The target is a GIY-YIG nuclease family protein from Streptomyces, or possibly one domain of it: MRVQGRAREEVRAFLSEDGFREHRLYVLEIAGSHPHIKIGYSSDPWGRLTQHIGEMNRWYHTLIRAHVSEPLSDKHSGRQAEDRAHSFMRRLYPVAAPSSRETFMGTDFNAGTACVDVAVSLTKYPACA

The starting design is a minibinder of 63 residues: MIQEFEGPNFVLTISDAEVVITDTNSPDGDEVRVKIPSDSESDYEEIDSVAAKALKLFLARRR

Structure prediction before any mutation:
């Protein structure tokens, strides 16, 4: 099984268990000519992942790993957590000059995963809600 | 008030006094601990700043 196929299949299996129309953050590890991490939000993370894989194929990039966060309660919470995760990544890796707000170079998948999961957890902490 | 949030590779513990990130894959239970300033009021920016510092320390130790 190709690495990209395994990463995609693991996400699908995870979402099937919890339902498929949930608000989640995600982290993508992308290899190729310009290796990078993408951190985003979707109310349909499986559909969004499929779109990203299509774009990767057009630019000769390959998905190596994907992480999907615990669910958030609504779109507002999802966007708030996404902004927080992006802010964390920019604070930690200021030399990573992304071509867009959701793209991070010079960092790694584990850093992205930690930032995302902490950001999601903070939306559940009463002082941060 | 103390709350724990379990991640895939860590436990995040938040209290009125500090933010702690514990490495669940470390056999020694390595952790980083950052104090929340005692100005009596926690808000988004202050907690986010402390959490970012904790994340930076946590990720640096794993290298």
């Amino acid at each position: 099984m190709r690495v990209q196929g395994r990463a995609r299949e693991e996400v699908r299996a995870f979402l099937s268990e919890d339902g498929f129309r949930e608000h989640r953050l995600y982290v993508l590890e992308i290899a190729g000519s310009h290796p990078h991490i993408k951190i985003g939000y979707s109310s349909d993370p499986w559909g969004r992942l499929t779109q990203h894989i299509g774009e990767m194929n057009r630019w000769y990039h390959t998905l190596i790993r994907a992480h999907v966060s615990e669910p958030l309660s609504d779109k507002h919470s999802g966007r708030q957590a996404e902004d927080r995760a992006h802010s964390f990544m920019r604070r930690l890796y200021p030399v990573a000059a992304p071509s867009s707000r959701e793209t991070f170079m010079g960092t790694d998948f584990n850093a992205g995963t930690a930032c995302v999961d902490v950001a999601v957890s903070l939306t559940k902490y009463p002082a941060c809600a | 008030m103390i709350q724990e949030f379990e991640g895939p590779n860590f436990v995040l513990t938040i209290s009125d006094a500090e933010v702690v990130i514990t490495d669940t894959n470390s056999p020694d239970g390595d952790e980083v601990r950052v104090k929340i300033p005692s100005d009596s009021e926690s808000d988004y920016e202050e907690i986010d700043s402390v959490a970012a510092k904790a994340l930076k320390l946590f990720l640096a130790r794993r290298r």

The site is a largely helical face of the target, comprising R84, F88 and L92 and the stretch from D108 to the C-terminus. The binder's first two strands lay F5, P8, F10, L12 and I14 against target D117, V118, S121, K124 and Y125. Its helix runs from target C128 past F88 to A111, with salt bridges from binder D48 to target R84 and from binder R63 to target D108.

All structures and effects on binding described here come from computation, not from experiment. Each mutant is compared with the template, the best design up to that point, which is initially the starting design.

## Mutant 1

F5R/F10W/S42D is predicted to impair binding. In strand 1, R5 forms a salt bridge with target E70 and a hydrogen bond to Y125, but stops packing on S121 and K124 and brings its positive charge near the lysine. In strand 2, the bulkier W10 trades target V118 for A114, while D42, in a loop, only grazes target C128. The new polar contacts apparently do not repay the lost packing.

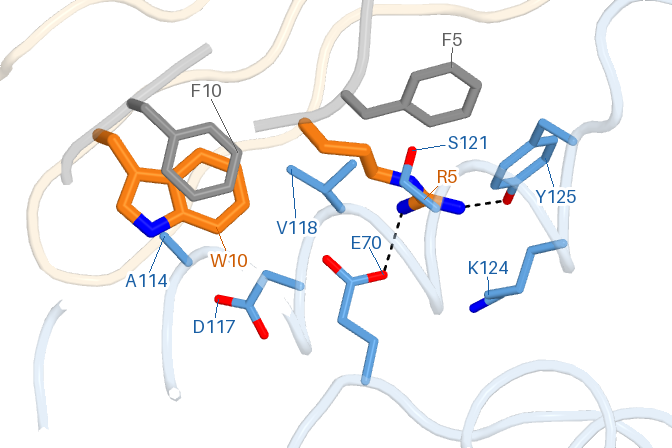
F5R and F10W near target E70, V118, K124 and Y125, with old side chains gray, new ones orange and target residues blue, as in all close-ups. Dashes in these pictures mark polar contacts in a single prediction; some don't hold up in repeat predictions, and the text doesn't count them.

## Mutant 2

L12E/Y44F/L55R causes a large predicted loss, and no reliable complex is obtained. In the template, L12 rests on target V118, and L55 in the helix lies against target F88, A114, C115 and V118. Placing charges on this nonpolar surface is a plausible cause, although the helix mutation Y44F also removes the hydroxyl of a residue that hydrogen-bonds to the target A129 backbone.

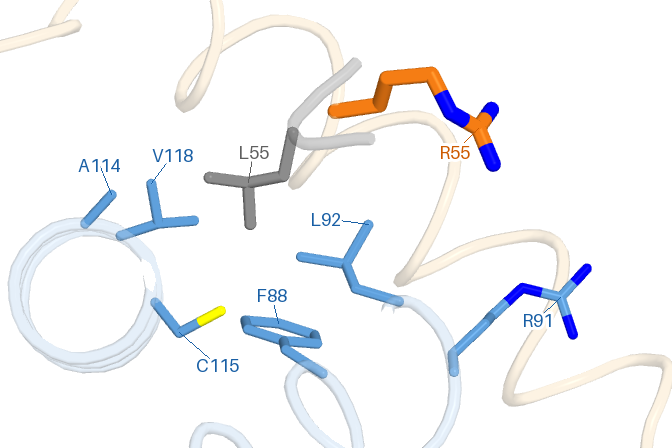
L55R with target F88, A114, C115 and V118.

## Mutant 3

With Q3E/I14R/Y44F, predicted affinity falls. Strand residues Q3 and I14 both pack on target Y125 in the template. E3 moves to target C128, and R14 lies on L122 and hydrogen-bonds to the Y125 backbone, which may be a poor exchange for covering the tyrosine. F44 loses its predecessor's contacts with target C128 and A129.

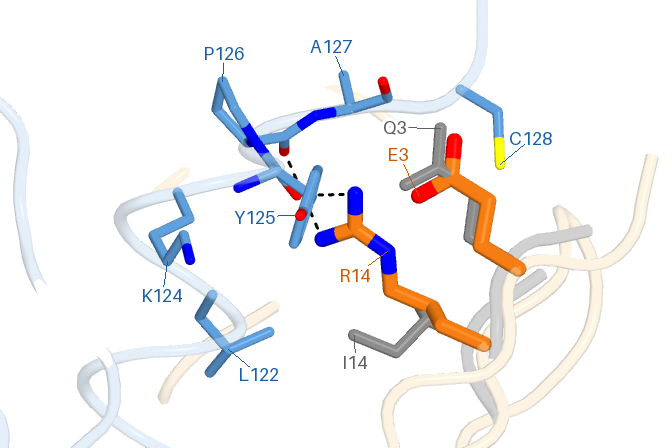
I14R and Q3E beside target L122, Y125 and C128.

## Mutant 4

G7A/F10L/A52V is predicted to bind more tightly. A7 gives strand 1 a methyl group that packs on target D117. L10 retains the phenylalanine's contacts with target D117 and V118 and adds A114. In the helix, V52 extends from target F88 to R91 and L92, although neighbouring A51 leaves F88. These modest aliphatic side chains probably fill the interface better, but their contributions cannot be separated. The mutant becomes the template.

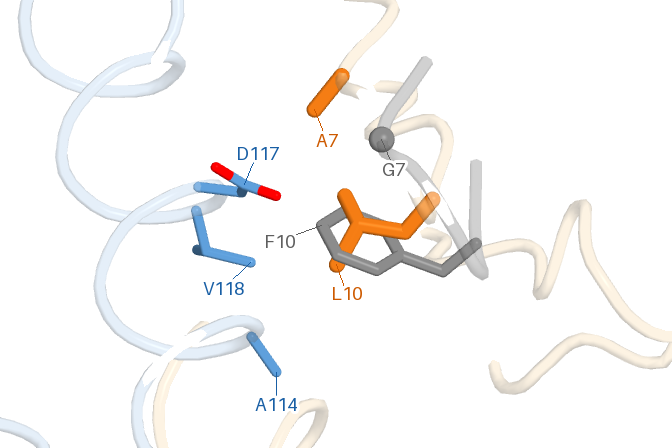
F10L and G7A with target A114, D117 and V118.

## Mutant 5

F5Y/L12V/L59Y is a far poorer predicted binder. Y5 turns toward target E70, hydrogen-bonding to its backbone and leaving K124 and Y125. The shorter V12 loses target S121 and L122 and scarcely reaches V118. Late in the helix, Y59 keeps target A111 and adds A114 and a hydrogen bond to the N110 backbone. As in mutant 1, new hydrogen bonds do not appear to compensate for weaker strand packing.

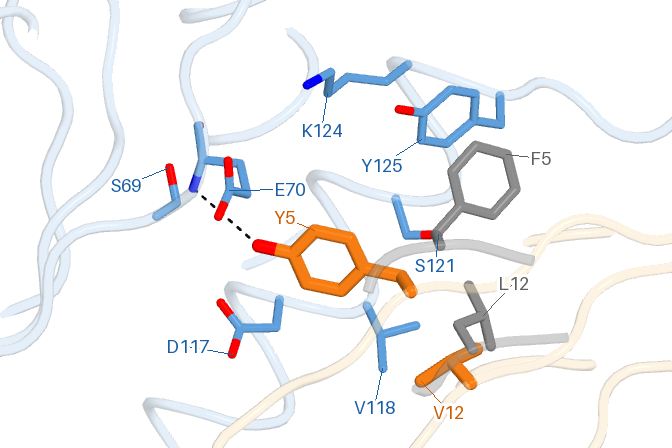
F5Y and L12V among target E70, V118, S121, K124 and Y125.

## Mutant 6

E41L/I47M/L55I is predicted to improve binding. Loop residue E41 has no stable target contact, whereas L41 packs on target Y125. In the helix, I47 only brushes target L122, while the longer, flexible M47 reaches C128. I55 gives up target L92 and A114 but keeps F88, C115 and V118, and binder A51 returns to F88. Added nonpolar contact near the target's C-terminus may account for the gain. All three mutations enter the template.

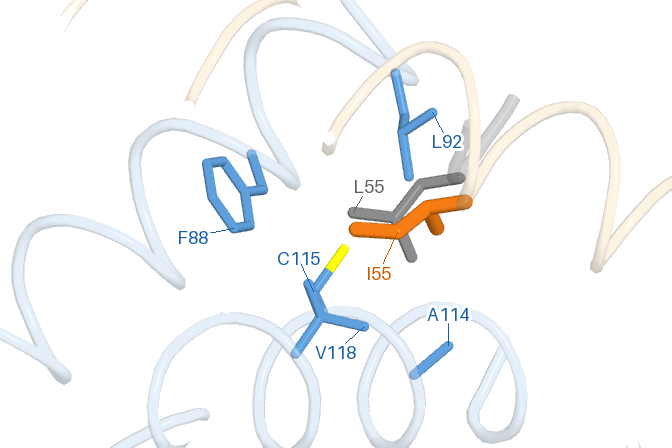
L55I against target F88, L92, A114, C115 and V118.

## Mutant 7

Predicted affinity falls sharply with L12Y/S42G/Y44E. Y12 adds target V118 to the leucine's contacts with S121 and L122, E44 replaces packing on target R84 with a salt bridge, and G42 remains marginal. However, the binder shifts, taking Q3 off target Y125 and F5 off S121 and K124. A ring at position 12 may be too bulky for the original arrangement.

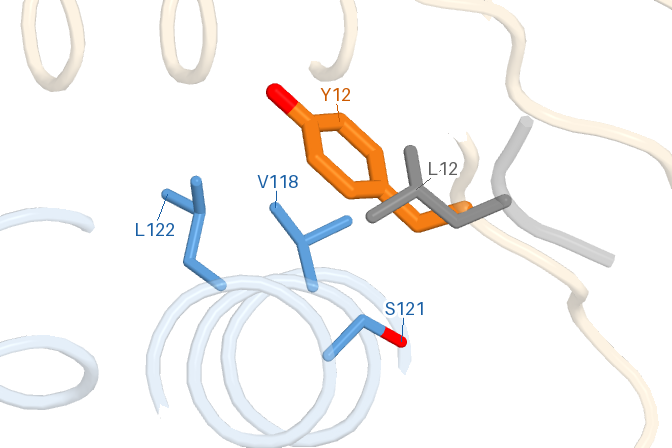
L12Y with target V118, S121 and L122.

## Mutant 8

I21N/L41R is predicted to bind much more weakly, and its placement on the target is uncertain. R41 substitutes a charged side chain for the leucine on target Y125. I21, in strand 3, hardly touches target V118, so any harm from a polar asparagine there may arise within the binder's own fold.

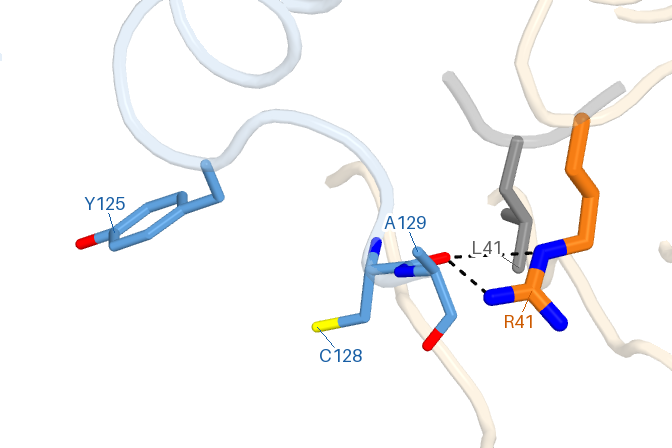
L41R near target Y125, C128 and A129.

## Mutant 9

L10M/I21V/L59Y also gives a large predicted loss, with no dependable binding mode. The substitutions replace the leucine on target A114, D117 and V118 with an unbranched chain, shorten residue 21, and put a large ring where L59 meets target A111. L59Y is shared with mutant 5, which makes it a suspect, but neither mutant isolates it.

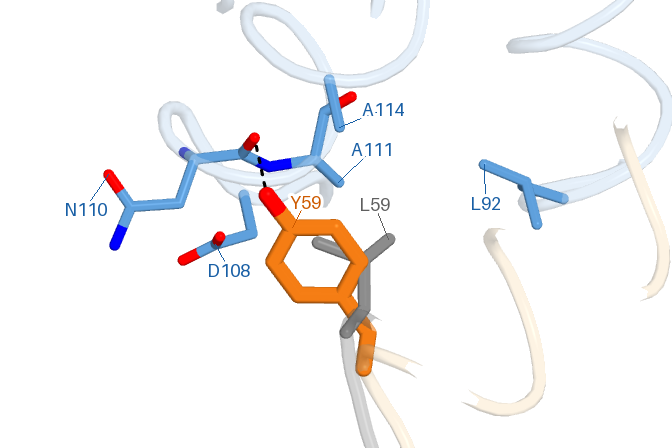
L59Y beside target N110, A111 and A114.

## Mutant 10

F5M/I14T/M47A is predicted to impair binding severely. M5 loses the aromatic ring's packing on target S121, K124 and Y125 and merely skims R65. The smaller, polar T14 leaves target Y125, and A47 no longer reaches C128. The binder repositions, plausibly because so much of its hold on the target's C-terminal region is removed at once.

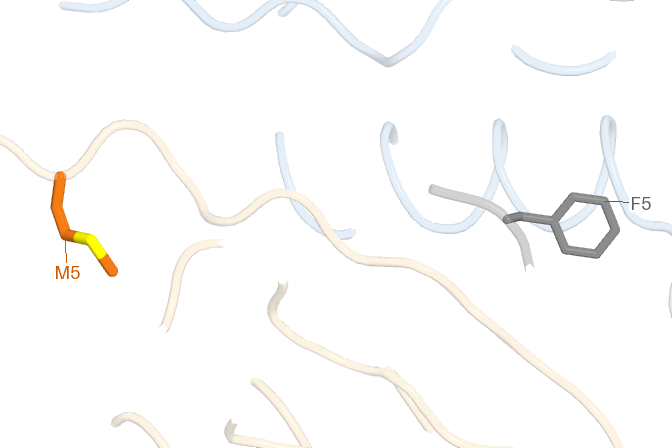
F5M, with the template binder superposed on the mutant's pose and no target residue near enough to draw.

## Mutant 11

A7R/L12F/L59A is a much poorer predicted binder. R7 leaves target D117 for target F14, forming no salt bridge with the aspartate, and the short A59 loses target A111. F12 contacts target V118, S121 and L122, as Y12 does in mutant 7. Again the binder shifts and F5 leaves target S121 and K124, supporting the inference that an aromatic residue 12 displaces the strands.

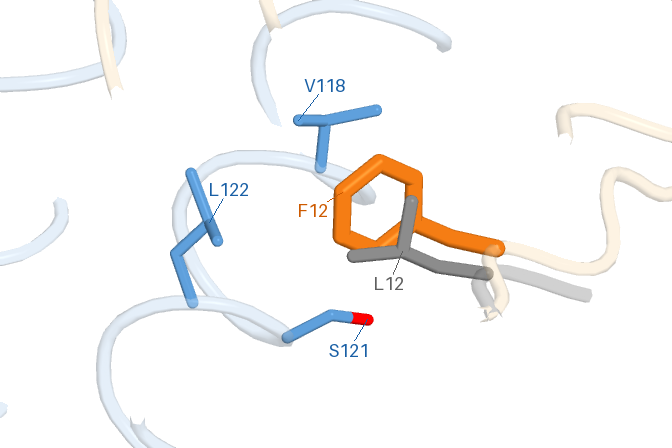
L12F with target V118, S121 and L122.

## Mutant 12

Y44L/L59V leaves predicted affinity essentially unchanged. L44 packs on target C128 instead of R84, and binder D48 packs on that arginine. V59 maintains contact with target A111. Binder V52 and I55 gain target L92, but L10 loses V118 and the salt bridge from binder R63 to target D108 disappears. These changes may cancel, and the template is retained.

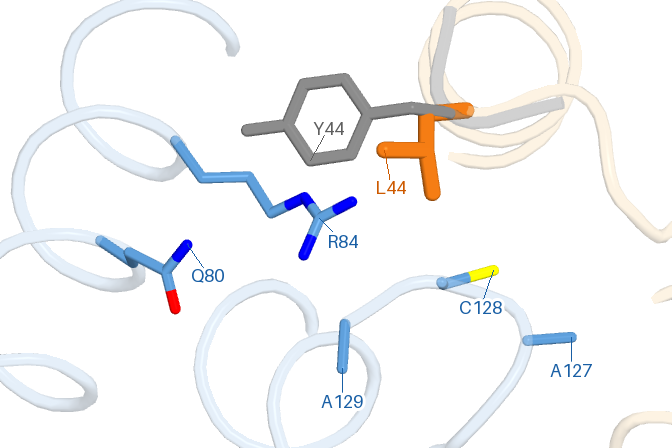
Y44L between target R84 and C128.

## Mutant 13

L12V/M47L/V52E is predicted to bind far more weakly. Locally the contacts look favorable: E52 keeps target F88 and R91 and forms a salt bridge with the latter, L47 adds target L122 and Y125 to C128, and V12 exchanges target L122 for D117 and V118. Yet the binder moves, and Q3 and F5 lose contacts with target S121, K124 and Y125. The shortened residue 12 or the carboxylate beside target F88 could be responsible.

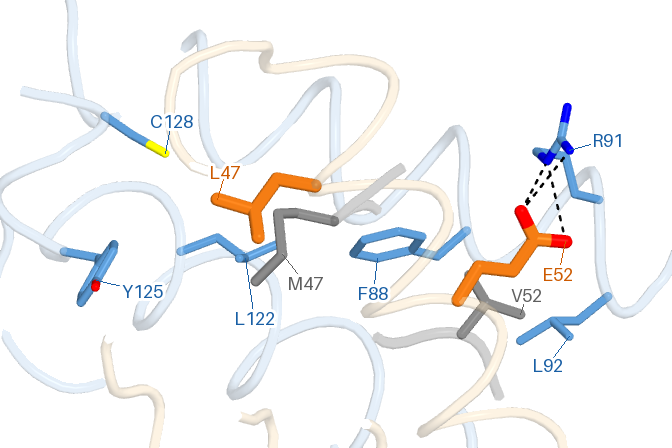
V52E and M47L with target F88, R91, L122, Y125 and C128.

## Mutant 14

F5T/I21P produces a steep predicted loss, and the model finds no trustworthy arrangement of the two chains. Threonine is probably too small to replace the ring on target S121, K124 and Y125. Proline lacks a backbone amide hydrogen and may disrupt strand 3.

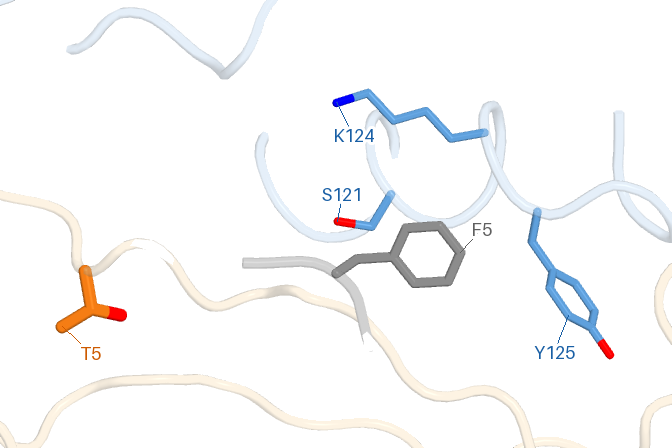
F5T, with the mutant superposed on the template's pose, beside target S121, K124 and Y125.

## Mutant 15

Predicted affinity drops steeply with E6D/L10P/M47R. D6 loses a faint contact with target E70, and P10, a poor strand residue, forfeits target A114, D117 and V118. R47 leaves target C128 for A127 and hydrogen-bonds to the Y125 backbone, but lies near the like-charged R84. The binder is displaced, consistent with a disturbed strand, charge repulsion or both.

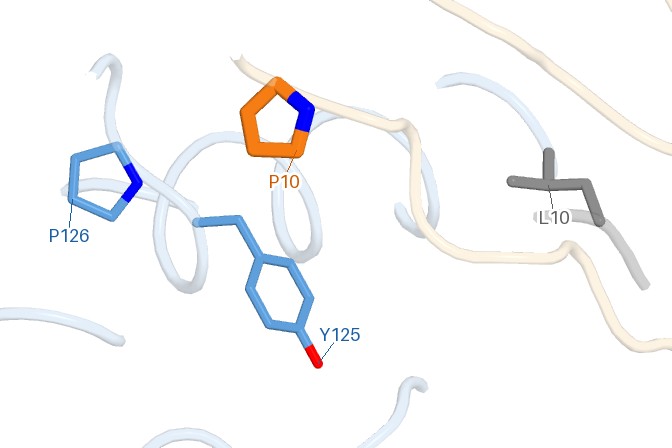
L10P, with the template binder superposed on the mutant's pose, and target Y125 and P126.

## Mutant 16

I2T/Y44A yields a predicted gain. Residue 2, in a loop, has no lasting target contact in either form. A44 packs on target C128 rather than R84, binder D48 packs on R84, and L12 gains target V118, while L41 leaves Y125. A small, helix-favoring alanine may let the binder settle more closely. However, mutant 12 shows similar changes around R84 without a gain, so the contacts explain the result only partly. Both mutations are carried forward.

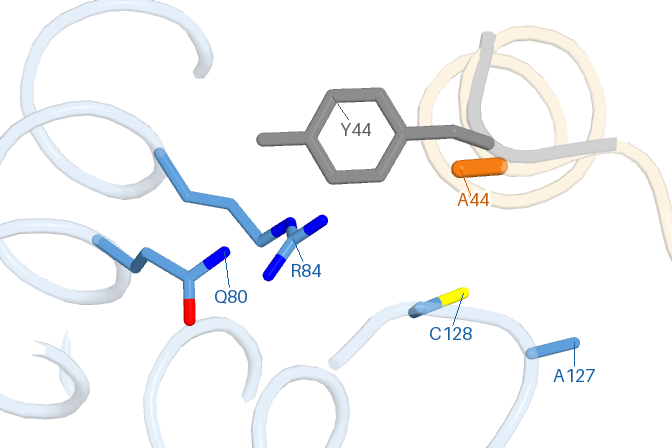
Y44A with target R84, A127 and C128.

## Mutant 17

A7L/L10I/L59I is predicted to impair binding greatly. L7 and I59 preserve the contacts with target D117 and A111, respectively, but I10 loses D117 and V118. The strands loosen elsewhere too: F5 leaves target K124, L12 leaves S121 and I14 leaves Y125. The branching of I10 near the backbone, or the added bulk of L7, may prevent them from seating.

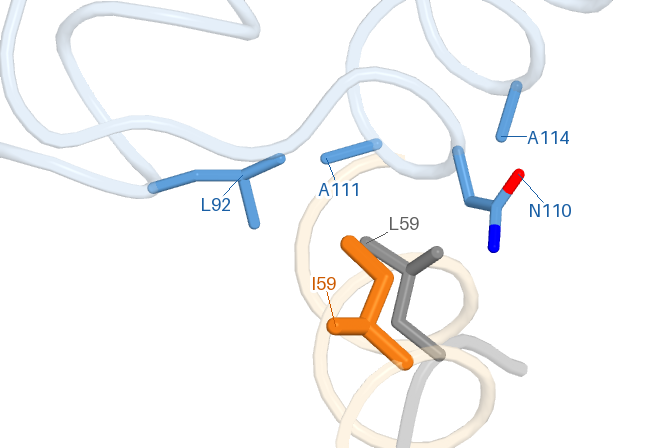
L59I near target L92, N110, A111 and A114.

## Final design and target preferences

The best design is mutant 16, which carries I2T/G7A/F10L/E41L/Y44A/I47M/A52V/L55I and is a far better predicted binder than the starting design.

Its sequence is: MTQEFEAPNLVLTISDAEVVITDTNSPDGDEVRVKIPSDSLSDAEEMDSVAVKAIKLFLARRR

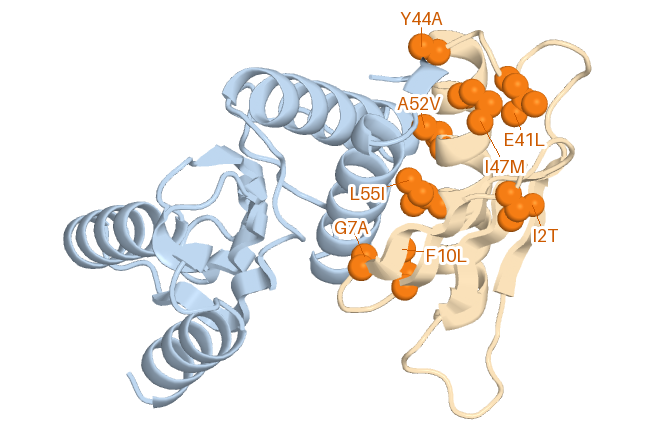
The whole final complex, with the target pale blue, the binder pale orange and side chains that differ from the start as orange spheres.

The final complex is modelled with confidence, although every mutant combines mutations, so preferences at single positions remain inferences. On the binder's strands, the predictions favor phenylalanine at 5 against target S121, K124 and Y125, alanine at 7 against D117, leucines at 10 and 12 over V118, and isoleucine at 14 on Y125. Shape appears to matter as much as hydrophobicity: every replacement of F5, L10 or L12 occurs in a poorer predicted binder. The same holds for I21, which may support the fold.

Along the helix, the predictions favor a small residue at 44 and methionine at 47 beside target C128, valine at 52 and isoleucine at 55 on F88, and a medium-sized aliphatic residue at 59 on A111. Salt bridges flank this packing, from binder E45, D48 and R63 to target R91, R84 and D108, respectively.

The predictions argue against charges on the nonpolar surface around target F88 and V118, positive residues beside K124 or R84, aromatic rings at binder positions 12 and 59, and proline in the strands. They favor keeping the strands packed along the target from D117 to Y125 over trading that packing for an extra hydrogen bond or salt bridge.